# Reshaping an antibody Fv against ribosomal protein mL67

The starting design was an antibody Fv with no settled way of sitting on its target, the large ribosomal subunit protein mL67 (mhr1) of Schizosaccharomyces pombe. All structures and binding outcomes here were predicted by computer, not measured.

Target sequence: MLEKNKYLYIFRHIQTNQVLLSQGNVLKKTALFQLPYPLQKPVAPNGMRPAKLRKDHWVPLLKVEFPNESMFQSVFMQLLNYRKYRSVQPLTSDLLKLPIPVRRRKIMRQEVPNTIADLADILNKEKFPENSVRLQLSDKSDSEYADWPPSVQIDSEEIKLSRGFREKTTVDEAR

Starting design: VH: QVTLKESGPTLVKPTQTLTLTCTFSGFSLSTYGVGVAWIRQPPGKALEWLAHIDWDDDKRYYPALKNRLTITKDTSKNQVVLTMTNMDPVDTATYYCARIRYFDSSGYFDYWGQGTLVTVSS VL: EIVLTQSPDFQSVTPKEKVTITCRASQSIGSYIHWYQQKPDQYPKLLIKYASQSFSGVPSRFSGSGSGTDFTLTINSLEAEDAATYYCQQYDSLPLTFGQGTKVEIK

Modelled complex:
């Protein structure tokens, strides 16, 4: 039995601001393959693929509900392709003038706004019916990274899953 | 629904200081990855970038004009102000404000104001 | 400062024909070039970002290509409303610079 998935989940790293795309509201270890693999380096630079998924390091960024699985799969694949394209582009000359630690931080800080803008760019090029794509953010101000097409309805309620990646606390278990 | 609009004097005498205000809506300069730029175009000539100011208050100026330009922002009013000193007839141009958007540390101008023609003559 | 040289300065083209505009950078700029259309008495509008990525709402007849120093904007089948001046712009390094423009007219 194939599960019909029409939801896109995007997670943000609490320290590096890197982004992971997910088909589920719980990250799987295989999502780590979206991060750069450390090659032949004695010390992995900040932001490289860790050996282990630390679920407490990843918080919800946004969730998108599509009208059907086909639209989800199309957008998900395009988002992955946008991220791959960015990863192989040479850095600008101005960015290369910066000290390596500063440069690295600037690159990682761009992942959240870049991912949101890429999502919006894809949705603007698609011809979806008005209000057919529902977007929910953990921080509604993040919607300002992009200009959204009429097909997108931005949910007025923020995602309240601040502990969605952590197991229940003692208070939650008492319930 | 991003809009930008230039305001200020349309006639300036040589040596005077030009002050232009860009009022925008549909985005905020507190948002990561955006800025507002000033670009001018002399009649019948190419576009020339003058300055821009970013969400993190980083300011950049065209080097040859740096001593004549000041750019500031008021995020609460959604305004960016350009001041250009010692105006000369060669500075006669249409002045645009535009949103600059940064991705991969390269910027492009995705939304533009309608422009305001500034004439410098005695 | 990076100089962008466009060719040709001017084209008069029969409707439905292909238009090719080139932009040459004085040094390598990767893919960090963007293209604008400016119709008479209007403000510029973004067409192409990052050499080849179409901006939202831009007709499919517009395409861009190139990397390094040589870039091309192509209009596969010219329409009457495409009569305009086209500019390339780089931001590989400051200062931001524009090409001198290419004026396209309908023959």
């Amino acid at each position: 039995m194939l599960e019909k998935n029409k939801y896109l989940y995007i997670f943000r790293h609490i320290q590096t601001n890197q982004v992971l795309l997910s088909q589920g509201n719980v990250l799987k270890k295989t999502a780590l393959f979206q991060l750069p693999y450390p090659l032949q380096k004695p010390v992995a630079p900040n932001g490289m693929r860790p050996a282990k998924l630390r679920k407490d390091h990843w918080v919800p960024l946004l969730k998108v509900e599509f009208p059907n699985e086909s639209m989800f799969q199309s957008v998900f694949m395009q988002l992955l392709n946008y991220r791959k394209y960015r990863s192989v582009q040479p850095l600008t000359s101005d960015l290369l003038k910066l000290p390596i630690p500063v440069r690295r931080r600037k690159i990682m800080r761009q992942e959240v706004p870049n991912t949101i803008a890429d999502l919006a760019d894809i949705l603007n090029k698609e011809k979806f019916p008005e209000n057919s794509v529902r977007l929910q953010l953990s921080d509604k101000s993040d919607s300002e990274y992009a200009d959204w097409p009429p097909s997108v309805q931005i949910d007025s309620e923020e995602i309240k899953l601040s502990r969605g990646f952590r197991e229940k606390t003692t208070v939650d278990e008492a319930r | 629904q991003v809009t930008l609009k230039e305001s200020g004097p349309t006639l300036v005498k040589p040596t005077q200081t030009l002050t232009l205000t860009c009022t925008f809506s549909g985005f905020s300069l507190s948002t990561y990855g955006v800025g507002v730029a000033w670009i001018r175009q002399p009649p019948g000539k190419a576009l020339e970038w003058l300055a821009h100011i970013d969400w993190d208050d980083d300011k950049r100026y065209y080097p040859a004009l740096k001593n004549r330009l000041t750019i500031t922002k008021d995020t609460s009013k959604n305004q960016v102000v350009l001041t250009m000193t010692n105006m000369d007839p060669v500075d006669t141009a249409t002045y645009y404000c535009a949103r600059i958007r940064y991705f991969d540390s390269s910027g492009y101008f995705d939304y533009w104001g309608q422009g305001t023609l500034v004439t410098v003559s005695s | 400062e990076i100089v962008l040289t466009q060719s040709p300065d001017f084209q008069s083209v029969t409707p439905k024909e292909k238009v090719t505009i080139t932009c040459r950078a004085s040094q390598s700029i990767g893919s960090y070039i963007h293209w604008y259309q400016q119709k008479p008495d209007q403000y510029p509008k973004l067409l192409i970002k990052y050499a080849s990525q179409s901006f939202s709402g831009v007709p499919s007849r517009f395409s861009g290509s190139g990397s390094g120093t040589d870039f091309t904007l192509t209009i596969n089948s010219l329409e009457a409303e495409d009569a305009a001046t086209y500019y390339c712009q780089q931001y590989d390094s400051l200062p931001l610079t524009f090409g001198q423009g290419t004026k396209v007219e309908i023959k």

Numbering runs sequentially along each chain rather than by an antibody scheme. Binder residues are marked VH or VL, and unmarked residues belong to the target.

## Round 1: VH H52L

Leucine replaced VH His52 in CDR-H2, which had no assignable contacts in the unsettled complex. Predicted binding stayed just as poor, and the starting design remained the running best. The Fv still lacked a reliable placement, so there was no interface to interpret.

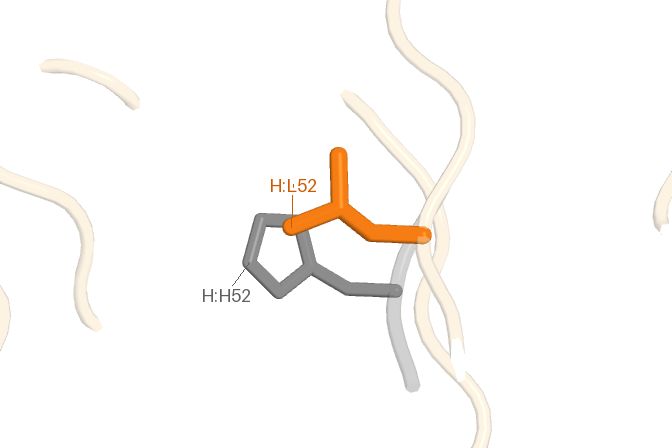
VH H52L, with the old side chain gray and the new one orange; target residues, otherwise blue, are too distant to appear. Here and below, any dashes link polar atoms that lie close in one sampled model; the discussion ignores those that don't recur across predictions.

## Round 2: VL S31Y

VL Ser31 in CDR-L1, likewise without defined partners, became tyrosine. Computed binding went up sharply, making this the running best.

The Fv now had a definite position, with VL Tyr31 lying against Tyr85 and Gln89. The broad ring probably supplied a packing surface that serine was too small to offer.

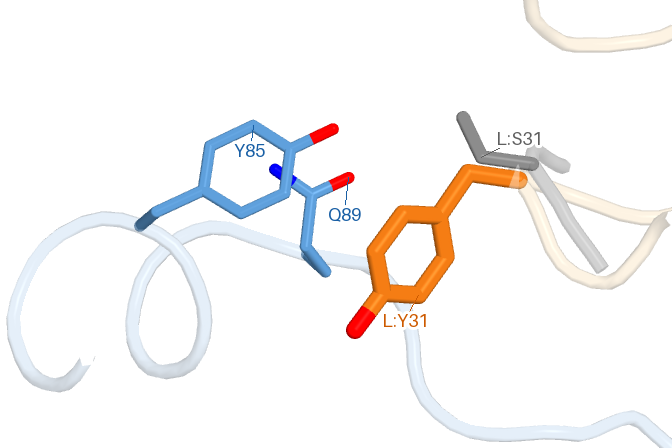
VL S31Y beside target Tyr85 and Gln89.

## Round 3: VH Y32W, VH F103Y and VL Y31S

Tryptophan replaced VH Tyr32 in CDR-H1, which had rested on Arg109, Pro113 and Tyr145. Tyrosine replaced VH Phe103 in CDR-H3, which had touched Pro113, Asn114 and Ala117. VL Tyr31, on Tyr85 and Gln89, reverted to serine. The prediction came out about level, and none of this was kept.

VH Tyr103 hydrogen-bonded to Arg86 and Asp118, while VH Trp32 exchanged Tyr145 for Gln110. VL Ser31 made a hydrogen bond to Tyr85 in place of the ring's packing, and VL Tyr32 left Leu91. Gains and losses may have cancelled.

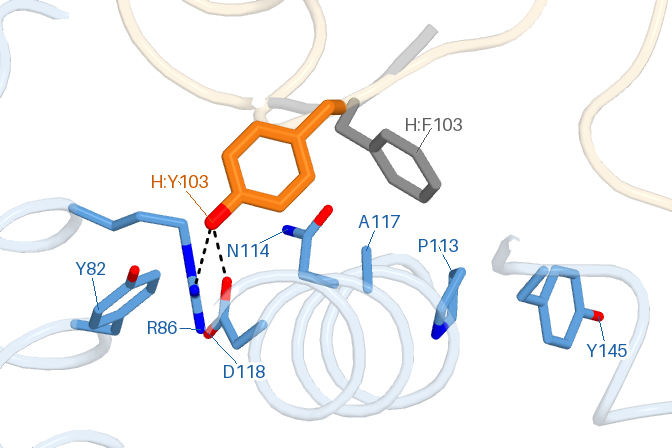
VH F103Y among target Arg86, Pro113, Asn114, Ala117 and Asp118.

## Round 4: VH Y102F, VH F103Y and VL Y31S

VH Tyr102, which had no consistent partner, became phenylalanine. With it came the same changes to VH Phe103, on Pro113, Asn114 and Ala117, and to VL Tyr31, on Tyr85 and Gln89. This design was predicted to bind more tightly, and all three changes went forward.

VH Tyr103 again bonded to Arg86 and Asp118, a charged pair well suited to a hydroxyl that can both accept and donate hydrogen bonds. The VH Asp104 backbone bonded to Asn114, while VH Phe102 found no lasting contact. The advantage over round 3 could have come from keeping VH Tyr32 or from removing the hydroxyl at VH 102.

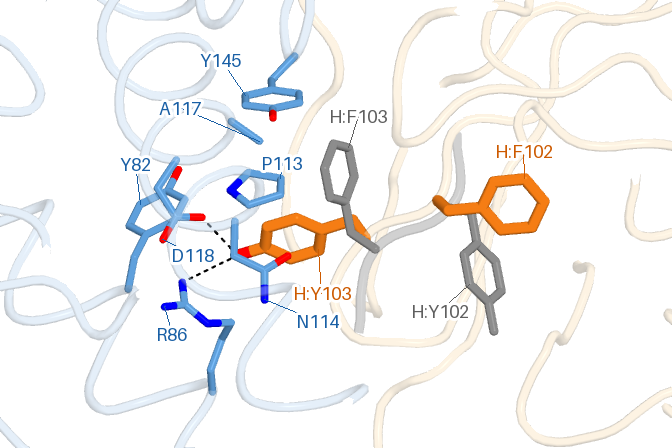
VH F103Y and Y102F, with target residues including Arg86, Asn114 and Asp118.

## Round 5: VH F102L, VH S105Y and VH Y111L

Leucines replaced VH Phe102, which was not engaging the target, and VH Tyr111, which grazed Asp147. Tyrosine replaced VH Ser105, which had touched Leu95 and hydrogen-bonded to Gln110 through both backbone and side chain. The trio came out far behind in the prediction and was dropped.

VH Tyr105 lay against Leu95, Lys106 and Gln110 and bonded to the Lys106 backbone, but both bonds to Gln110 were gone. VH Tyr103 lost its hold on Arg86 and Asn114, although VH Asp104 gained interactions with both. The larger ring, or the loss of two aromatics supporting CDR-H3, may have rearranged the loop.

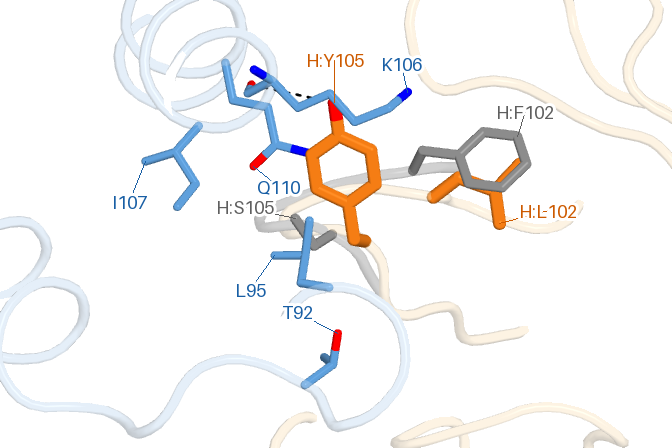
VH S105Y and F102L, with target Leu95, Lys106 and Gln110.

## Round 6: VH D54Y and VH F102Y

VH Asp54 in CDR-H2 and VH Phe102, neither in regular contact with the target, both became tyrosine. Computed binding hardly moved, so the running best stood.

VH Tyr102 touched and hydrogen-bonded to Gln110, which also gained a bond from the VH Asp104 backbone. VH Tyr54 found no partner. The new bonds may only have repaid the cost of taking polar groups out of water.

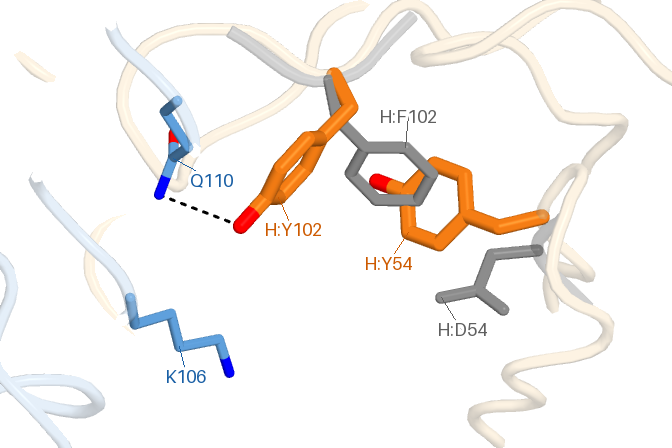
VH F102Y and D54Y, shown with target Lys106 and Gln110.

## Round 7: VH T31K

Lysine replaced VH Thr31 in CDR-H1, which had sat against Glu144 and hydrogen-bonded to it. This was predicted to diminish binding greatly and was not retained.

VH Lys31 formed salt bridges with Asp139 and Asp142 and touched Tyr145, but the Fv shifted. VH Arg99 lost its salt bridge to Asp147, VH Tyr32 left Tyr145, and VH Tyr103 no longer leaned on Arg86. The new charge pairs apparently could not make up for the disturbance elsewhere.

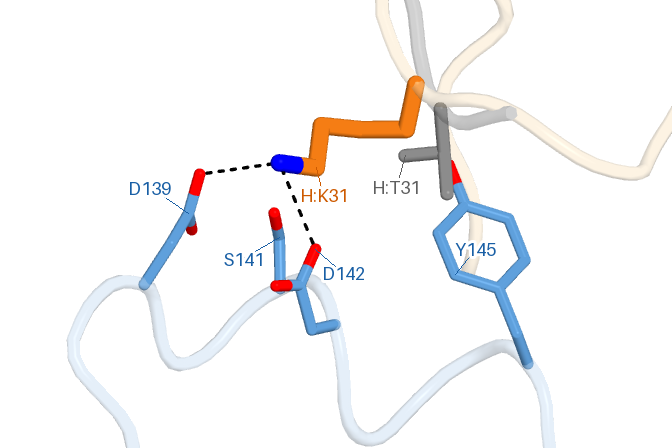
VH T31K near target Asp139, Asp142 and Tyr145, with the earlier binder superimposed on the new pose.

## Round 8: VH F102T, VH S105H and VH Y108W

VH Phe102 and VH Tyr108, both without stable target contacts, became threonine and tryptophan. VH Ser105, the partner of Leu95 and Gln110, became histidine. Computed binding probably went down, and the running best was unchanged.

VH His105 rested on Leu95, Lys106 and Gln110 without serine's hydrogen bonds. VH Thr102 only brushed Gln110, and VH Trp108 stayed unengaged. As in round 5, losing the bonds to Gln110 was a plausible cost, though the accompanying changes could have contributed.

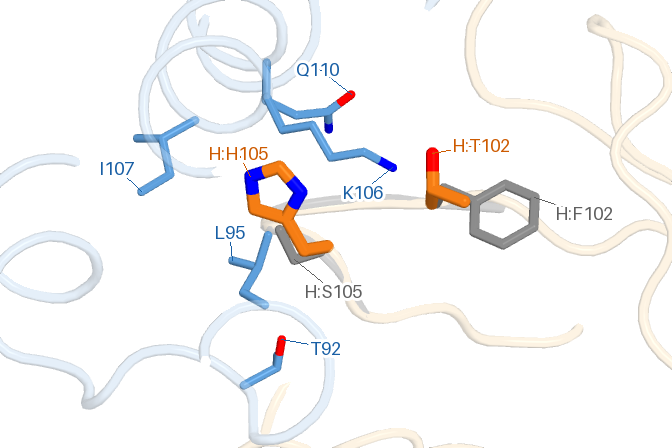
VH S105H and F102T, with target Leu95, Lys106 and Gln110.

## Round 9: VL S31Y and VL Q53R

VL Ser31, hydrogen-bonded to Tyr85 and Gln89, became tyrosine again. VL Gln53 in CDR-L2, just within reach of Tyr85, became arginine. The pair was predicted to boost binding strongly and entered the running best.

VL Tyr31 once more covered Tyr85 and Gln89, while VL Arg53 lay along Tyr82 and formed a salt bridge with Asp118. Both chains now engaged that aspartate. Round 2 suggested that the tyrosine helped, and arginine's length and charge seemed to suit its aromatic and acidic neighbors, but their shares could not be separated.

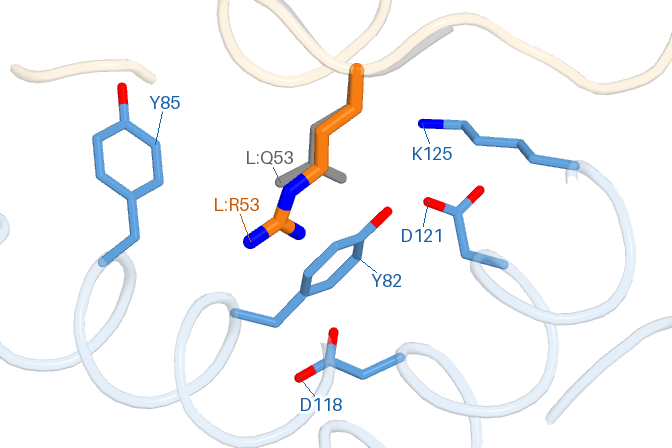
VL Q53R among target Tyr82, Tyr85, Asp118, Asp121 and Lys125.

## Round 10: VH T31K and VH F102Y

VH Thr31, resting on Glu144, became lysine, and the unengaged VH Phe102 became tyrosine. There was little difference in predicted binding, and neither change was adopted.

VH Lys31 stayed with Glu144 and formed a salt bridge, while VH Tyr102 had no persistent contact. Lysine was tolerated here, unlike in round 7, perhaps because the new VL contacts held the Fv in place.

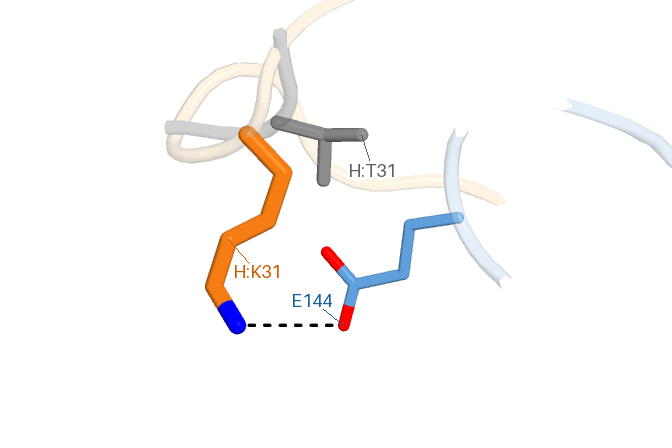
VH T31K next to target Glu144.

## Round 11: VH Y103D and VH S105L

Aspartate replaced VH Tyr103, which had bonded to Arg86 and Asp118 and covered Asn114 and Ala117. Leucine replaced VH Ser105, which had bonded twice to Gln110. Computed binding fell steeply, and both changes were discarded.

The Fv could no longer be placed reliably. Aspartate removed the ring and would have brought negative charge toward Asp118, while leucine had no hydroxyl for Gln110. Either could have undone the interface.

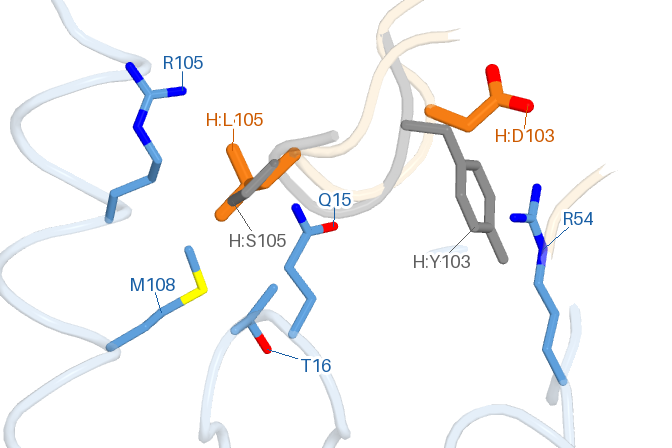
VH S105L and Y103D, with the earlier binder superimposed on the new pose and target Gln15, Thr16, Arg54, Arg105 and Met108 drawn.

## Round 12: VH F102W, VL Y31S and VL R53Q

VH Phe102, still without a partner, became tryptophan. VL Tyr31, on Tyr85 and Gln89, and VL Arg53, on Tyr82 and Asp118, reverted to serine and glutamine. The design was predicted to bind more weakly and was set aside.

VL Ser31 hydrogen-bonded to both of the ring's former partners, but VL Gln53 only skimmed Tyr82, Asp121 and Lys125. The salt bridge to Asp118 disappeared, as did one from VH Arg101 to Asp147, and VH Trp102 added no steady contact. Together with round 9, this pointed to the VL pair as the likely cause.

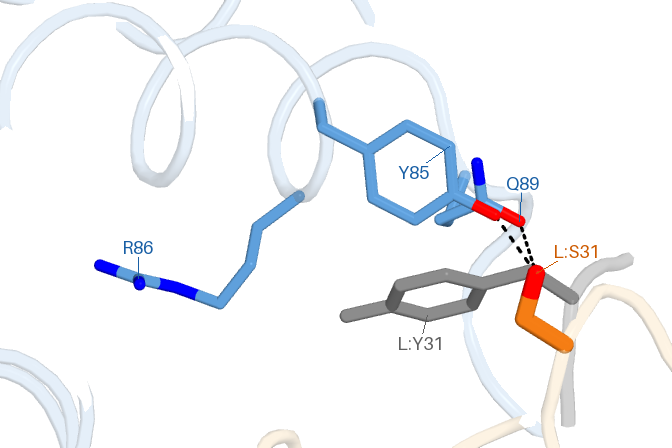
VL Y31S beside target Tyr85, Arg86 and Gln89.

## Round 13: VH T31R, VH D54Y and VH F102Y

Arginine replaced VH Thr31 against Glu144, and tyrosines replaced the unengaged VH Asp54 and VH Phe102. In the prediction this roughly tied with the running best, which was retained.

VH Arg31 made a salt bridge with Glu144, VH Tyr102 bonded to Gln110, and VH Tyr54 remained free. Loss of the salt bridge between VH Arg101 and Asp147 may have offset any gain.

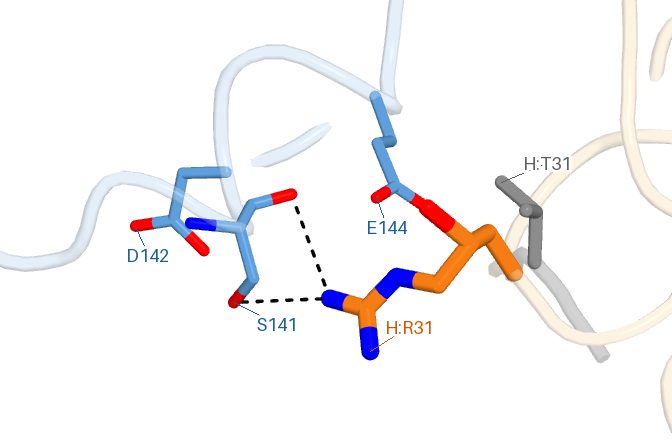
VH T31R near target Ser141, Asp142 and Glu144.

## Round 14: VH T31K, VH D54Y and VH F102Y

Lysine replaced VH Thr31 on Glu144, and the partnerless VH Asp54 and VH Phe102 again became tyrosine. Computed binding was essentially unchanged, and the changes were left out.

VH Lys31 paired with Glu144, VH Tyr102 bonded to Gln110, and VH Tyr54 again had no partner. This time VH Arg101 kept its salt bridge, suggesting that the extra polar contacts were simply worth little.

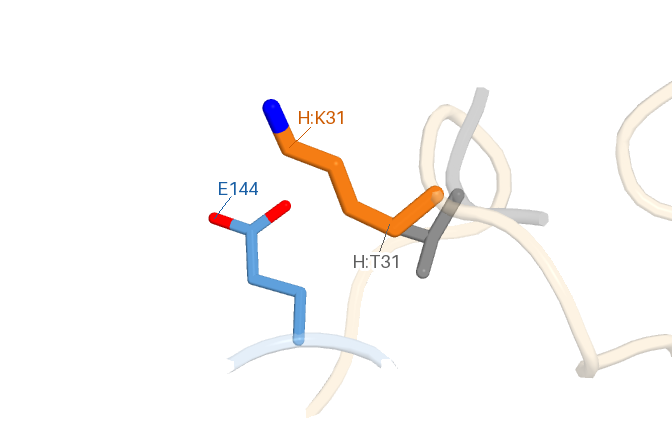
VH T31K with target Glu144.

## The overall best design

The design from round 9 finished best, far ahead of the start in predicted binding and with a confidently modelled interface. It carried VH Y102F, VH F103Y, VL S31Y and VL Q53R.

Final design: VH: QVTLKESGPTLVKPTQTLTLTCTFSGFSLSTYGVGVAWIRQPPGKALEWLAHIDWDDDKRYYPALKNRLTITKDTSKNQVVLTMTNMDPVDTATYYCARIRFYDSSGYFDYWGQGTLVTVSS VL: EIVLTQSPDFQSVTPKEKVTITCRASQSIGYYIHWYQQKPDQYPKLLIKYASRSFSGVPSRFSGSGSGTDFTLTINSLEAEDAATYYCQQYDSLPLTFGQGTKVEIK

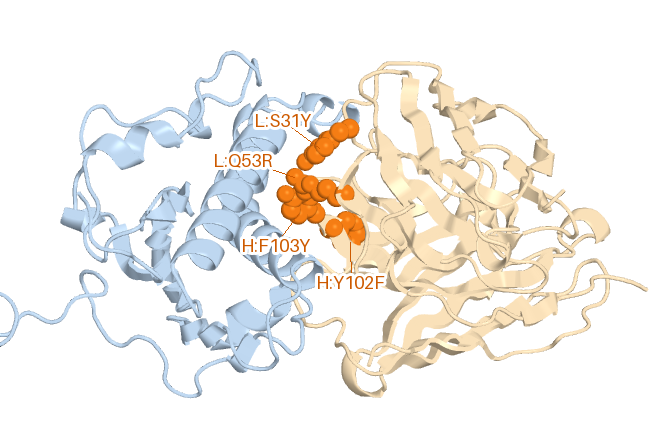
The whole final complex, with the target pale blue, the binder pale orange and side chains that differ from the start as orange spheres.

## What this target wants from a binder

The predictions favored an aromatic ring at VL 31 against Tyr85 and Gln89, where tyrosine gave the only gain traced to a single change. In combination with other changes, they favored arginine at VL 53 for Tyr82 and Asp118, tyrosine at VH 103 to span Arg86 and Asp118, and a small hydrogen-bonding serine at VH 105 for Gln110.

Around that core, positive side chains met target acids: VH Arg99 and VH Arg101 paired with Asp147, and VL Lys49 with Asp121. VH Tyr32 covered Pro113 and Tyr145, while VL Tyr32, VL Asp92 and VL Leu94 held the stretch from Pro90 to Asp94, largely through hydrogen bonds involving backbone atoms.

The predictions disfavored designs with a bulkier residue at VH 105 or aspartate at VH 103, although neither was tried alone. Tyrosines at VH 54 and VH 102 brought no evident benefit. A positive charge at VH 31 was neutral at best, and came with much weaker computed binding when the Fv shifted. Overall, the predictions favored contacts that reinforced the existing pose over those gained at its expense.